# Designing a minibinder for a TlpA family protein disulfide reductase

The target is a TlpA family protein disulfide reductase from Micrococcales.

Target sequence: MTTDHPGKVVVVNVWASWCGPCRKEAPDLAAASRDTAKTARFVGLNIRDDREAAQAFTRAFKTPYPSIFDPEGKQLVKFSGQLSTTAIPTTLVIDRAGRSAARITGPVDRDTLAALITDTANGK

Starting binder: GEDSTMYDSEEVDEVMDERIDAFEEYKKSGGSDEEAYRAVYRELRELAKKEDNPYSRELAEIVLALFEVRINAAARQ

The two are predicted to dock like this:
């Protein structure tokens, strides 16, 4: 394995526009994404939602990263049981080799998530 | 806001499935896993730069972000 692996840390955030705790964490996610833009890529996974409502959510919170519209959970099931349709929000932190490094259920804090991302990027 | 792009699962799967196929083809030609990863990443980044596909840049970023997750999940099956 080379020392210049092409991957970044990946953060997958499972969310829905109707989810109160998802709205609570949205500003922190946006900030953490910007704080770690050089070392991580964020992808939202929008489930059990309506497309227009989901788009209104990302406009309202100025989400700076793209989301997959996945109302039936087709993408969610491809995470080898790491993600659940009933545990939202969930944030999955994936290391640069594509392996799960952390899974957080419930709303996340900006500084805690940014630190976790940095540690994960450094192999910790 | 111009940062609130949503992509359908089908769009992601179409590009992802093509990239997984390319990865397997590189391995069949004798490439190591690492060589195949680098080739797939390079090709997708070049596709994302094409003038004719302005939206493919973000879609390519999604696919790049999740590619190793998908390959690792498939290998564990």
């Amino acid at each position: 394995m080379t020392t210049d692996h092409p991957g970044k840390v990946v953060v997958v955030n499972v969310w829905a526009s109707w989810c109160g705790p998802c709205r609570k964490e949205a500003p922190d996610l946006a900030a953490a994404s910007r704080d770690t833009a050089k070392t991580a890529r964020f992808v939202g996974l929008n489930i059990r939602d309506d497309r227009e409502a989901a788009q209104a959510f990302t406009r309202a919170f100025k989400t700076p990263y793209p989301s997959i519209f996945d109302p039936e959970g087709k993408q969610l099931v491809k995470f080898s049981g790491q993600l659940s349709t009933t545990a939202i929000p969930t944030t999955l932190v994936i290391d640069r080799a594509g392996r799960s490094a952390a899974r957080i259920t419930g709303p996340v804090d900006r500084d805690t998530l940014a630190a976790l991302i940095t540690d994960t990027a450094n192999g910790k | 806001g111009e940062d609130s792009t949503m992509y359908d699962s089908e769009e992601v799967d179409e590009v992802m499935d093509e990239r997984i196929d390319a990865f397997e083809e590189y391995k069949k030609s004798g490439g190591s896993d690492e060589e195949a990863y680098r080739a797939v990443y390079r090709e997708l980044r070049e596709l994302a730069k094409k003038e004719d596909n302005p939206y493919s840049r973000e879609l390519a970023e999604i696919v790049l972000a999740l590619f190793e997750v998908r390959i690792n999940a498939a290998a564990r099956q």

All structures and effects here are computed by comparing predicted interfaces, and none is measured.

## Y7->N/D8->G/L66->Q/N72->D

In the binder's strand, Y7 touches target P66 and pairs with target S67 and F69, while D8 salt-bridges target R51. Further along, L66 meets target F79 and N72 hydrogen-bonds to target A97 and G98. Do these substitutions improve predicted affinity?

No, it drops. Q66 gains a hydrogen bond to target Q75, but N7 pairs only with target F69, and G8 and D72 lose their predecessors' bonds. Weaker strand anchoring may contribute.

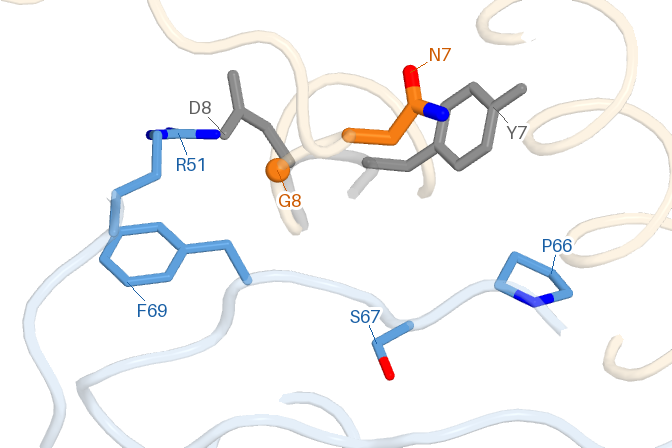
Y7->N/D8->G near target R51, P66, S67 and F69, with old side chains gray, new ones orange and target residues blue. Throughout, dashed lines are the polar contacts of just the one model drawn; some don't hold up in repeat predictions, and the text doesn't count them.

## S9->T/L66->N

S9, in the binder's first helix, hydrogen-bonds to target F69, D70 and Q75. L66, in the third, touches target F79. Does this pair make a better binder?

No, a worse one is predicted. T9 keeps only the backbone hydrogen bond to target F69, and N66 bonds to target K78's backbone. Lost bonds and a polar amide beside an aromatic ring are both plausible costs.

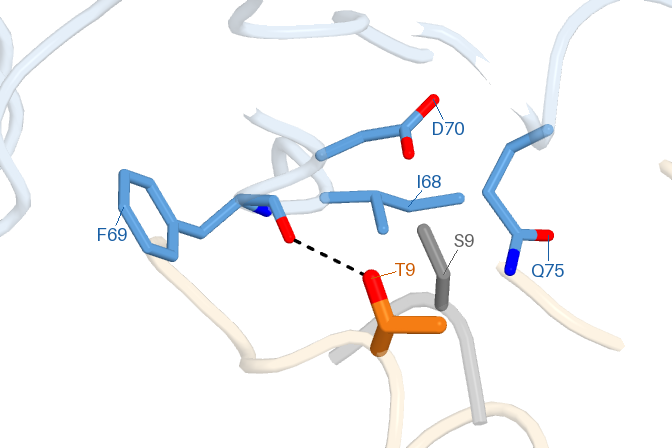
S9->T beside target F69, D70 and Q75.

## M6->S/Y7->W/D13->V/E68->N

M6 lies against target N46, Q55, S67 and F69, and Y7 against target P66. On the helices, D13 hydrogen-bonds to target Q75 and E68 touches target A97. Is recognition compromised?

Yes, in the prediction. W7 preserves the strand contacts and N68 meets target G98, but S6 and V13 hardly reach the target. Serine is probably too small to replace methionine's packing.

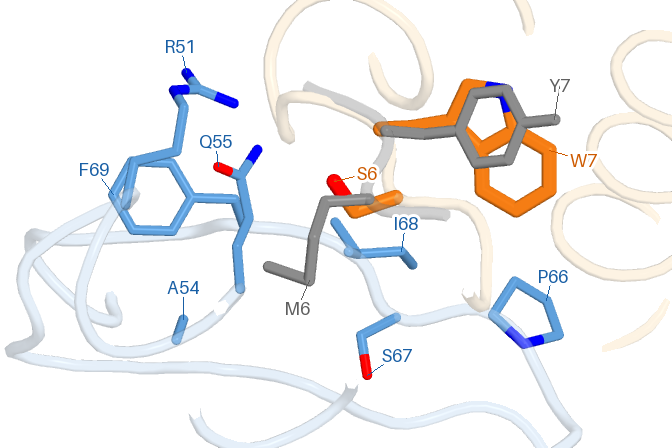
M6->S/Y7->W near target Q55, P66, S67 and F69.

## M6->Q/S9->F

M6 packs against four target residues, including F69, and S9 bonds to target D70 and Q75. Would replacing both be a step backward?

Yes, predicted binding worsens sharply. Q6 retains only target Q55, while F9 rests against target K74 and Q75 without serine's bonds to target D70 and Q75. Both positions seem mismatched, one too polar and the other too bulky.

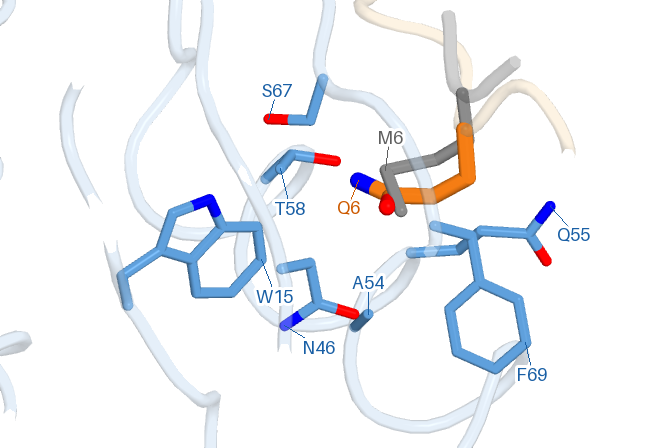
M6->Q near target N46, Q55, S67 and F69.

## M6->V/E68->A

M6 sits against the target's Q55 helix and F69 strand, and E68 touches the target's A97 loop. Does shortening both improve affinity?

Yes, predicted affinity improves, and this becomes the working design. V6 keeps target Q55 and F69, while A68 only grazes the loop. Valine is nonpolar and favors strands, which may explain why it fares differently from serine and glutamine.

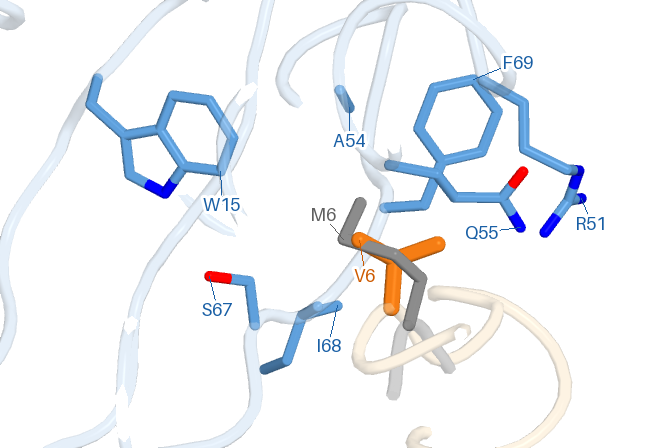
M6->V beside target Q55 and F69.

## S4->T/D8->Y/E61->Y

Loop residue S4 has no lasting contact. D8 and third-helix E61 salt-bridge target R51 and R41, respectively. Is this design a better binder?

No, it is predicted to be far worse. The binder shifts, T4 bonds to target T63, and the tyrosines lie against the arginines. Even with Y8 hydrogen-bonding to target R51, neutral rings apparently replace the two charge pairs poorly.

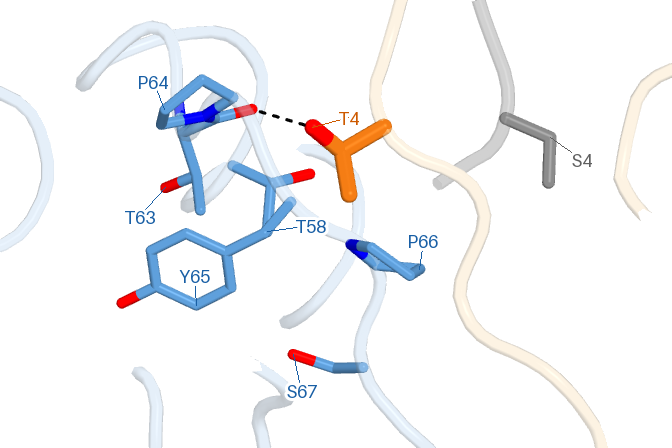
S4->T near target T63, with the old binder laid onto the new pose.

## T5->N/Y7->I

T5, just before the strand, hydrogen-bonds to target T58 and S67, and Y7 touches target P66. Does changing them compromise recognition?

No, predicted recognition is about the same, and the working design stays. N5 trades target T58 for the backbones of target T63 and Y65. I7 keeps the strand pairing, suggesting that the ring is dispensable.

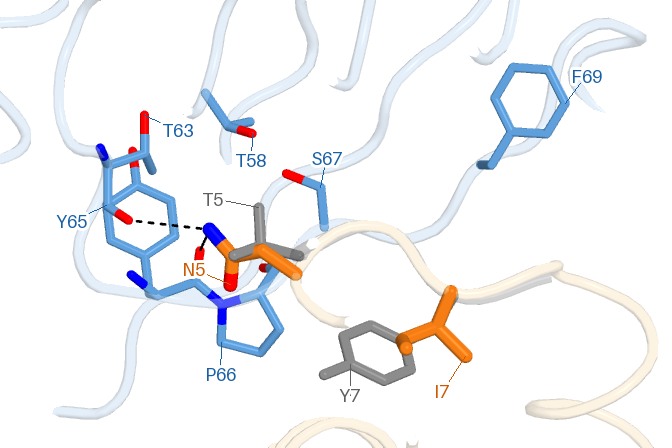
T5->N/Y7->I near target T58, T63, Y65, S67 and F69.

## E24->L/Y41->I/A68->E

E24 makes no steady contact, second-helix Y41 touches target P6 and G7, and A68 skims the target's A97 loop. Would these substitutions be a step backward?

No, the prediction is more like standing still, so none is kept. L24 and I41 make no steady contact, while E68 reaches target M1, A97 and G98. The gains and losses may cancel.

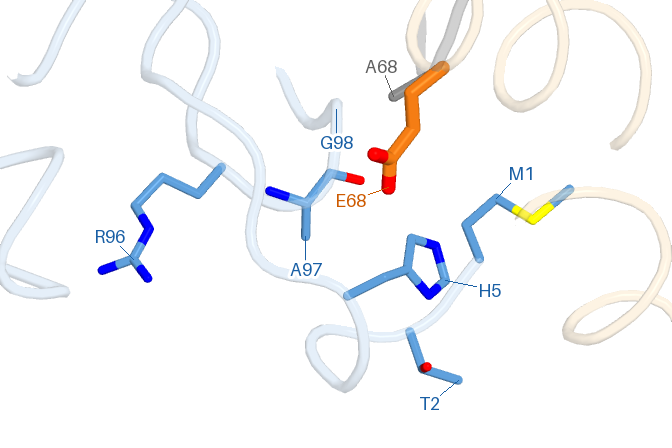
A68->E near target M1, A97 and G98.

## E58->Q/A65->F/A73->L

On the third helix, E58 touches target P66 and A65 touches target R41. Beyond it, A73 barely meets target S80. Does affinity improve?

Yes, it is predicted to, giving a new working design. Q58 keeps its contact, F65 adds target V43, and L73 packs against target H5 and A97. The backbone of binder A74 also bonds to target A97. Broader packing probably outweighs the loss of binder E61's salt bridge.

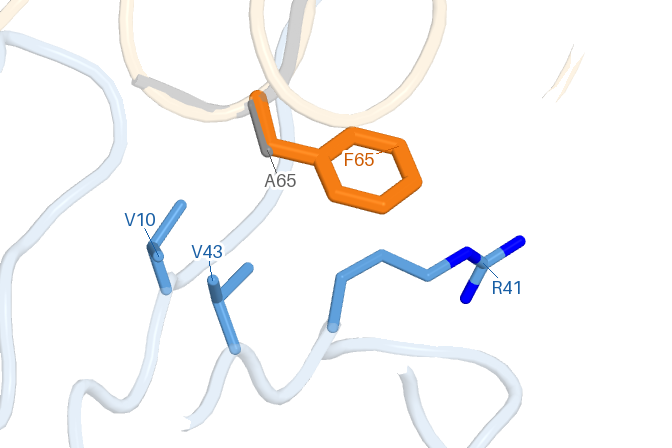
A65->F beside target V10, R41 and V43.

## E34->I/I62->R/L66->I/L73->K

E34 touches target T3, I62 target P66 and I68, L66 target F79, and L73 target H5 and A97. Do these substitutions make a better binder?

No, a far worse one in the model, which cannot place it reliably. With no trustworthy contacts to inspect, putting charges at two hydrophobic positions is only a possible cause.

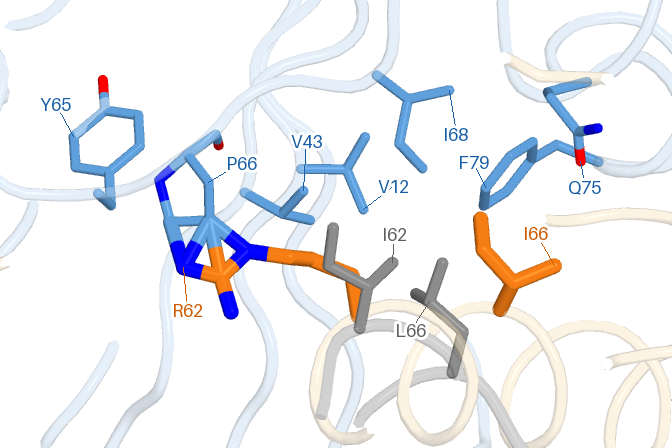
I62->R/L66->I near target P66, I68 and F79.

## Y7->I/D8->E/Q58->N/F65->A

Y7 and Q58 touch target P66, D8 pairs with target R51, and F65 covers target R41 and V43. Is recognition compromised?

No, predicted recognition improves, and this becomes the working design. I7 keeps the strand pairing, E8 the salt bridge and N58 the proline contact. A65 touches target V10 and R41. Binder E61 regains target R41 and binder I62 reaches target V43, so removing the ring may let the helix settle.

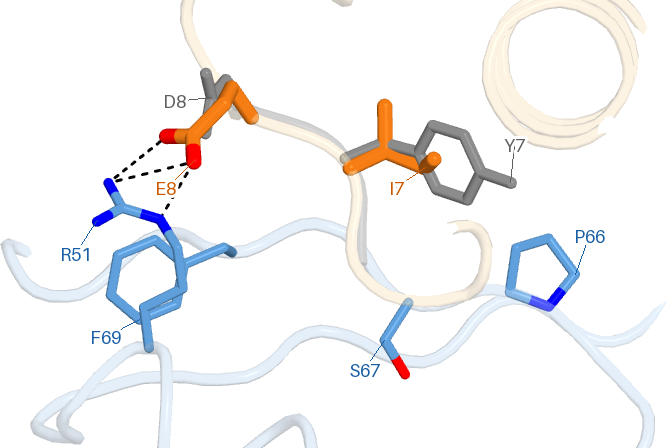
Y7->I/D8->E near target R51, P66, S67 and F69.

## V12->A/Y41->N/N58->Y/E61->Q

V12 touches target I68, Y41 packs against and hydrogen-bonds to target P6, N58 meets target P66, and E61 salt-bridges target R41. Would this design be a step backward?

Yes, predicted binding worsens. Y58 holds its contact, but A12, N41 and Q61 scarcely touch the target. Reduced packing and the missing charge pair probably add up.

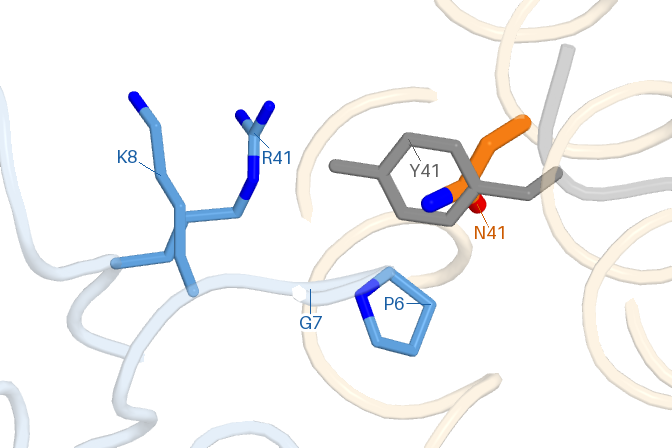
Y41->N near target P6 and G7.

## E8->L/A65->V/Q77->S

E8 pairs with target R51, A65 touches target V10 and R41, and terminal Q77 hydrogen-bonds to target H5. Do these substitutions improve affinity?

No, predicted affinity drops. The binder shifts, and although V65 adds target V43, S77 loses contact and L8 merely packs against target R51. That arginine seems to prefer an acid.

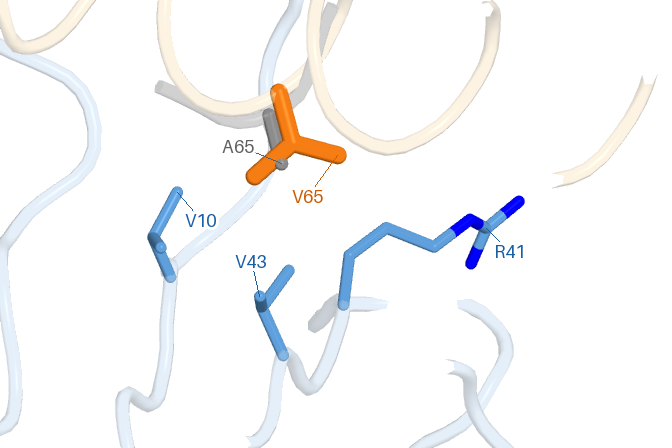
A65->V beside target V10, R41 and V43.

## D3->S/I7->K

Loop residue D3 touches target Q55, and I7 pairs with target S67 and F69. Is the result a better binder?

No, it is predicted to be worse. S3 loses contact, as does binder S9 with target D70. K7 keeps both backbone pairings, so the contacts do not show whether lysine itself is costly.

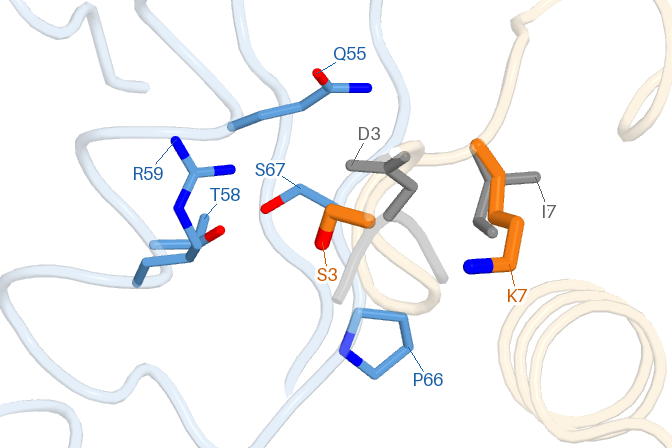
I7->K/D3->S near target Q55, P66 and S67.

## Y37->F/I62->L/L66->N

Second-helix Y37 touches target P6, I62 lies against target V43, P66 and I68, and L66 meets target F79. Does changing them compromise recognition?

Yes, according to the model. F37 and L62 keep their partners, but N66 barely reaches target F79. Lost hydrophobic packing is a likely cause, consistent with the earlier polar substitutions there.

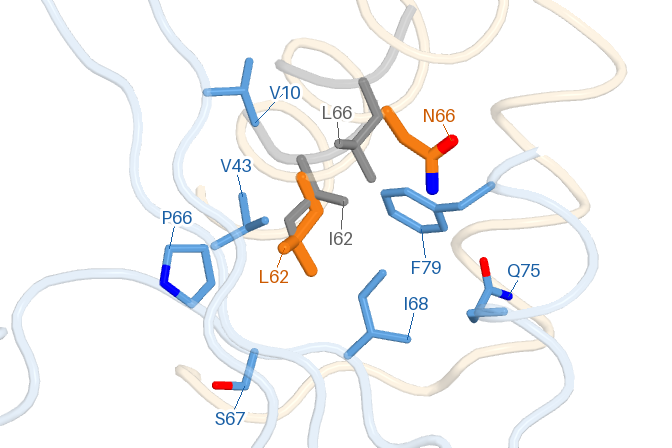
I62->L/L66->N near target V43, P66, I68 and F79.

## E8->D/Y37->F/I62->R

E8 salt-bridges target R51, Y37 touches target P6, and I62 covers target V43, P66 and I68. Would this design be a step backward?

Yes, predicted binding worsens. D8 and F37 keep their contacts, but R62 loses target V43, and binder E61 and L64 let go of target R41. Arginine probably suits this nonpolar patch poorly.

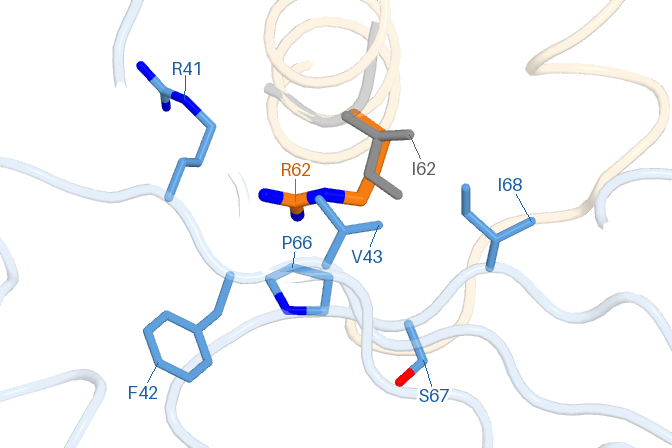
I62->R near target R41, V43, P66 and I68.

## I7->S/A65->Y/R70->A/Q77->L

I7 pairs with the target's strand, A65 touches target V10 and R41, R70 lies against the like-charged target K78, and Q77 bonds to target H5. Does affinity improve?

No, predicted affinity falls sharply, and no dependable pose emerges. The cause stays unresolved: bulk at position 65 is an incomplete explanation, since phenylalanine was accepted earlier.

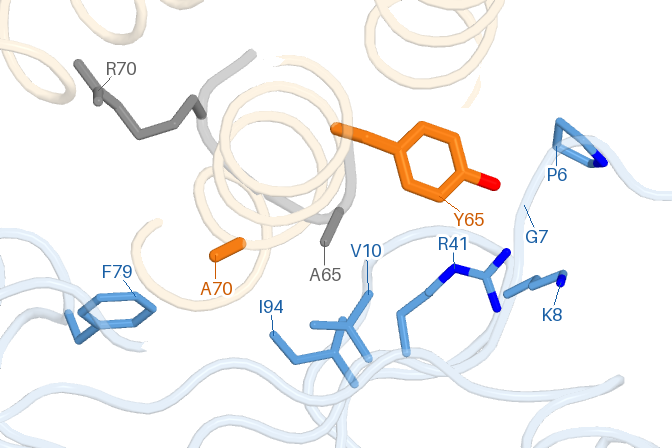
A65->Y/R70->A near target V10, R41 and F79.

## What the predictions favor

The best design carries M6->V/Y7->I/D8->E/E58->N/E68->A/A73->L. Its modelled interface is confident, and it is predicted to bind far better than the start.

Final binder: GEDSTVIESEEVDEVMDERIDAFEEYKKSGGSDEEAYRAVYRELRELAKKEDNPYSRNLAEIVLALFAVRINLAARQ

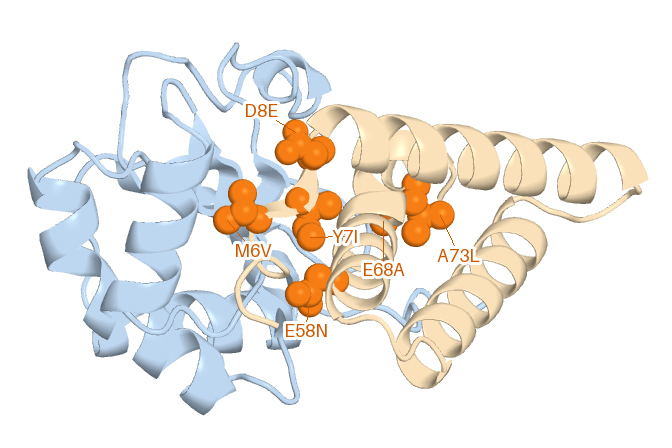
The final complex, with the target pale blue, the binder pale orange and side chains that differ from the start as orange spheres.

Because substitutions came in groups, individual preferences are inferences. The predictions favor a binder strand paired with target S67 and F69, with nonpolar, strand-friendly V6 and I7, an acid at 8 for target R51, and a small serine at 9 for target D70 and Q75.

On the binder's third helix, they favor hydrophobic I62, L66 and V69 against target V43, I68, F79 and I94, with E61 facing target R41. Position 65 accepts phenylalanine, though the best design has alanine. Beyond the helix, L73 packs against target H5 and A97.

The predictions argue against polar residues at binder positions 6 and 66, arginine at 62, larger residues at 9, and neutral replacements for the acids at 8 and 61.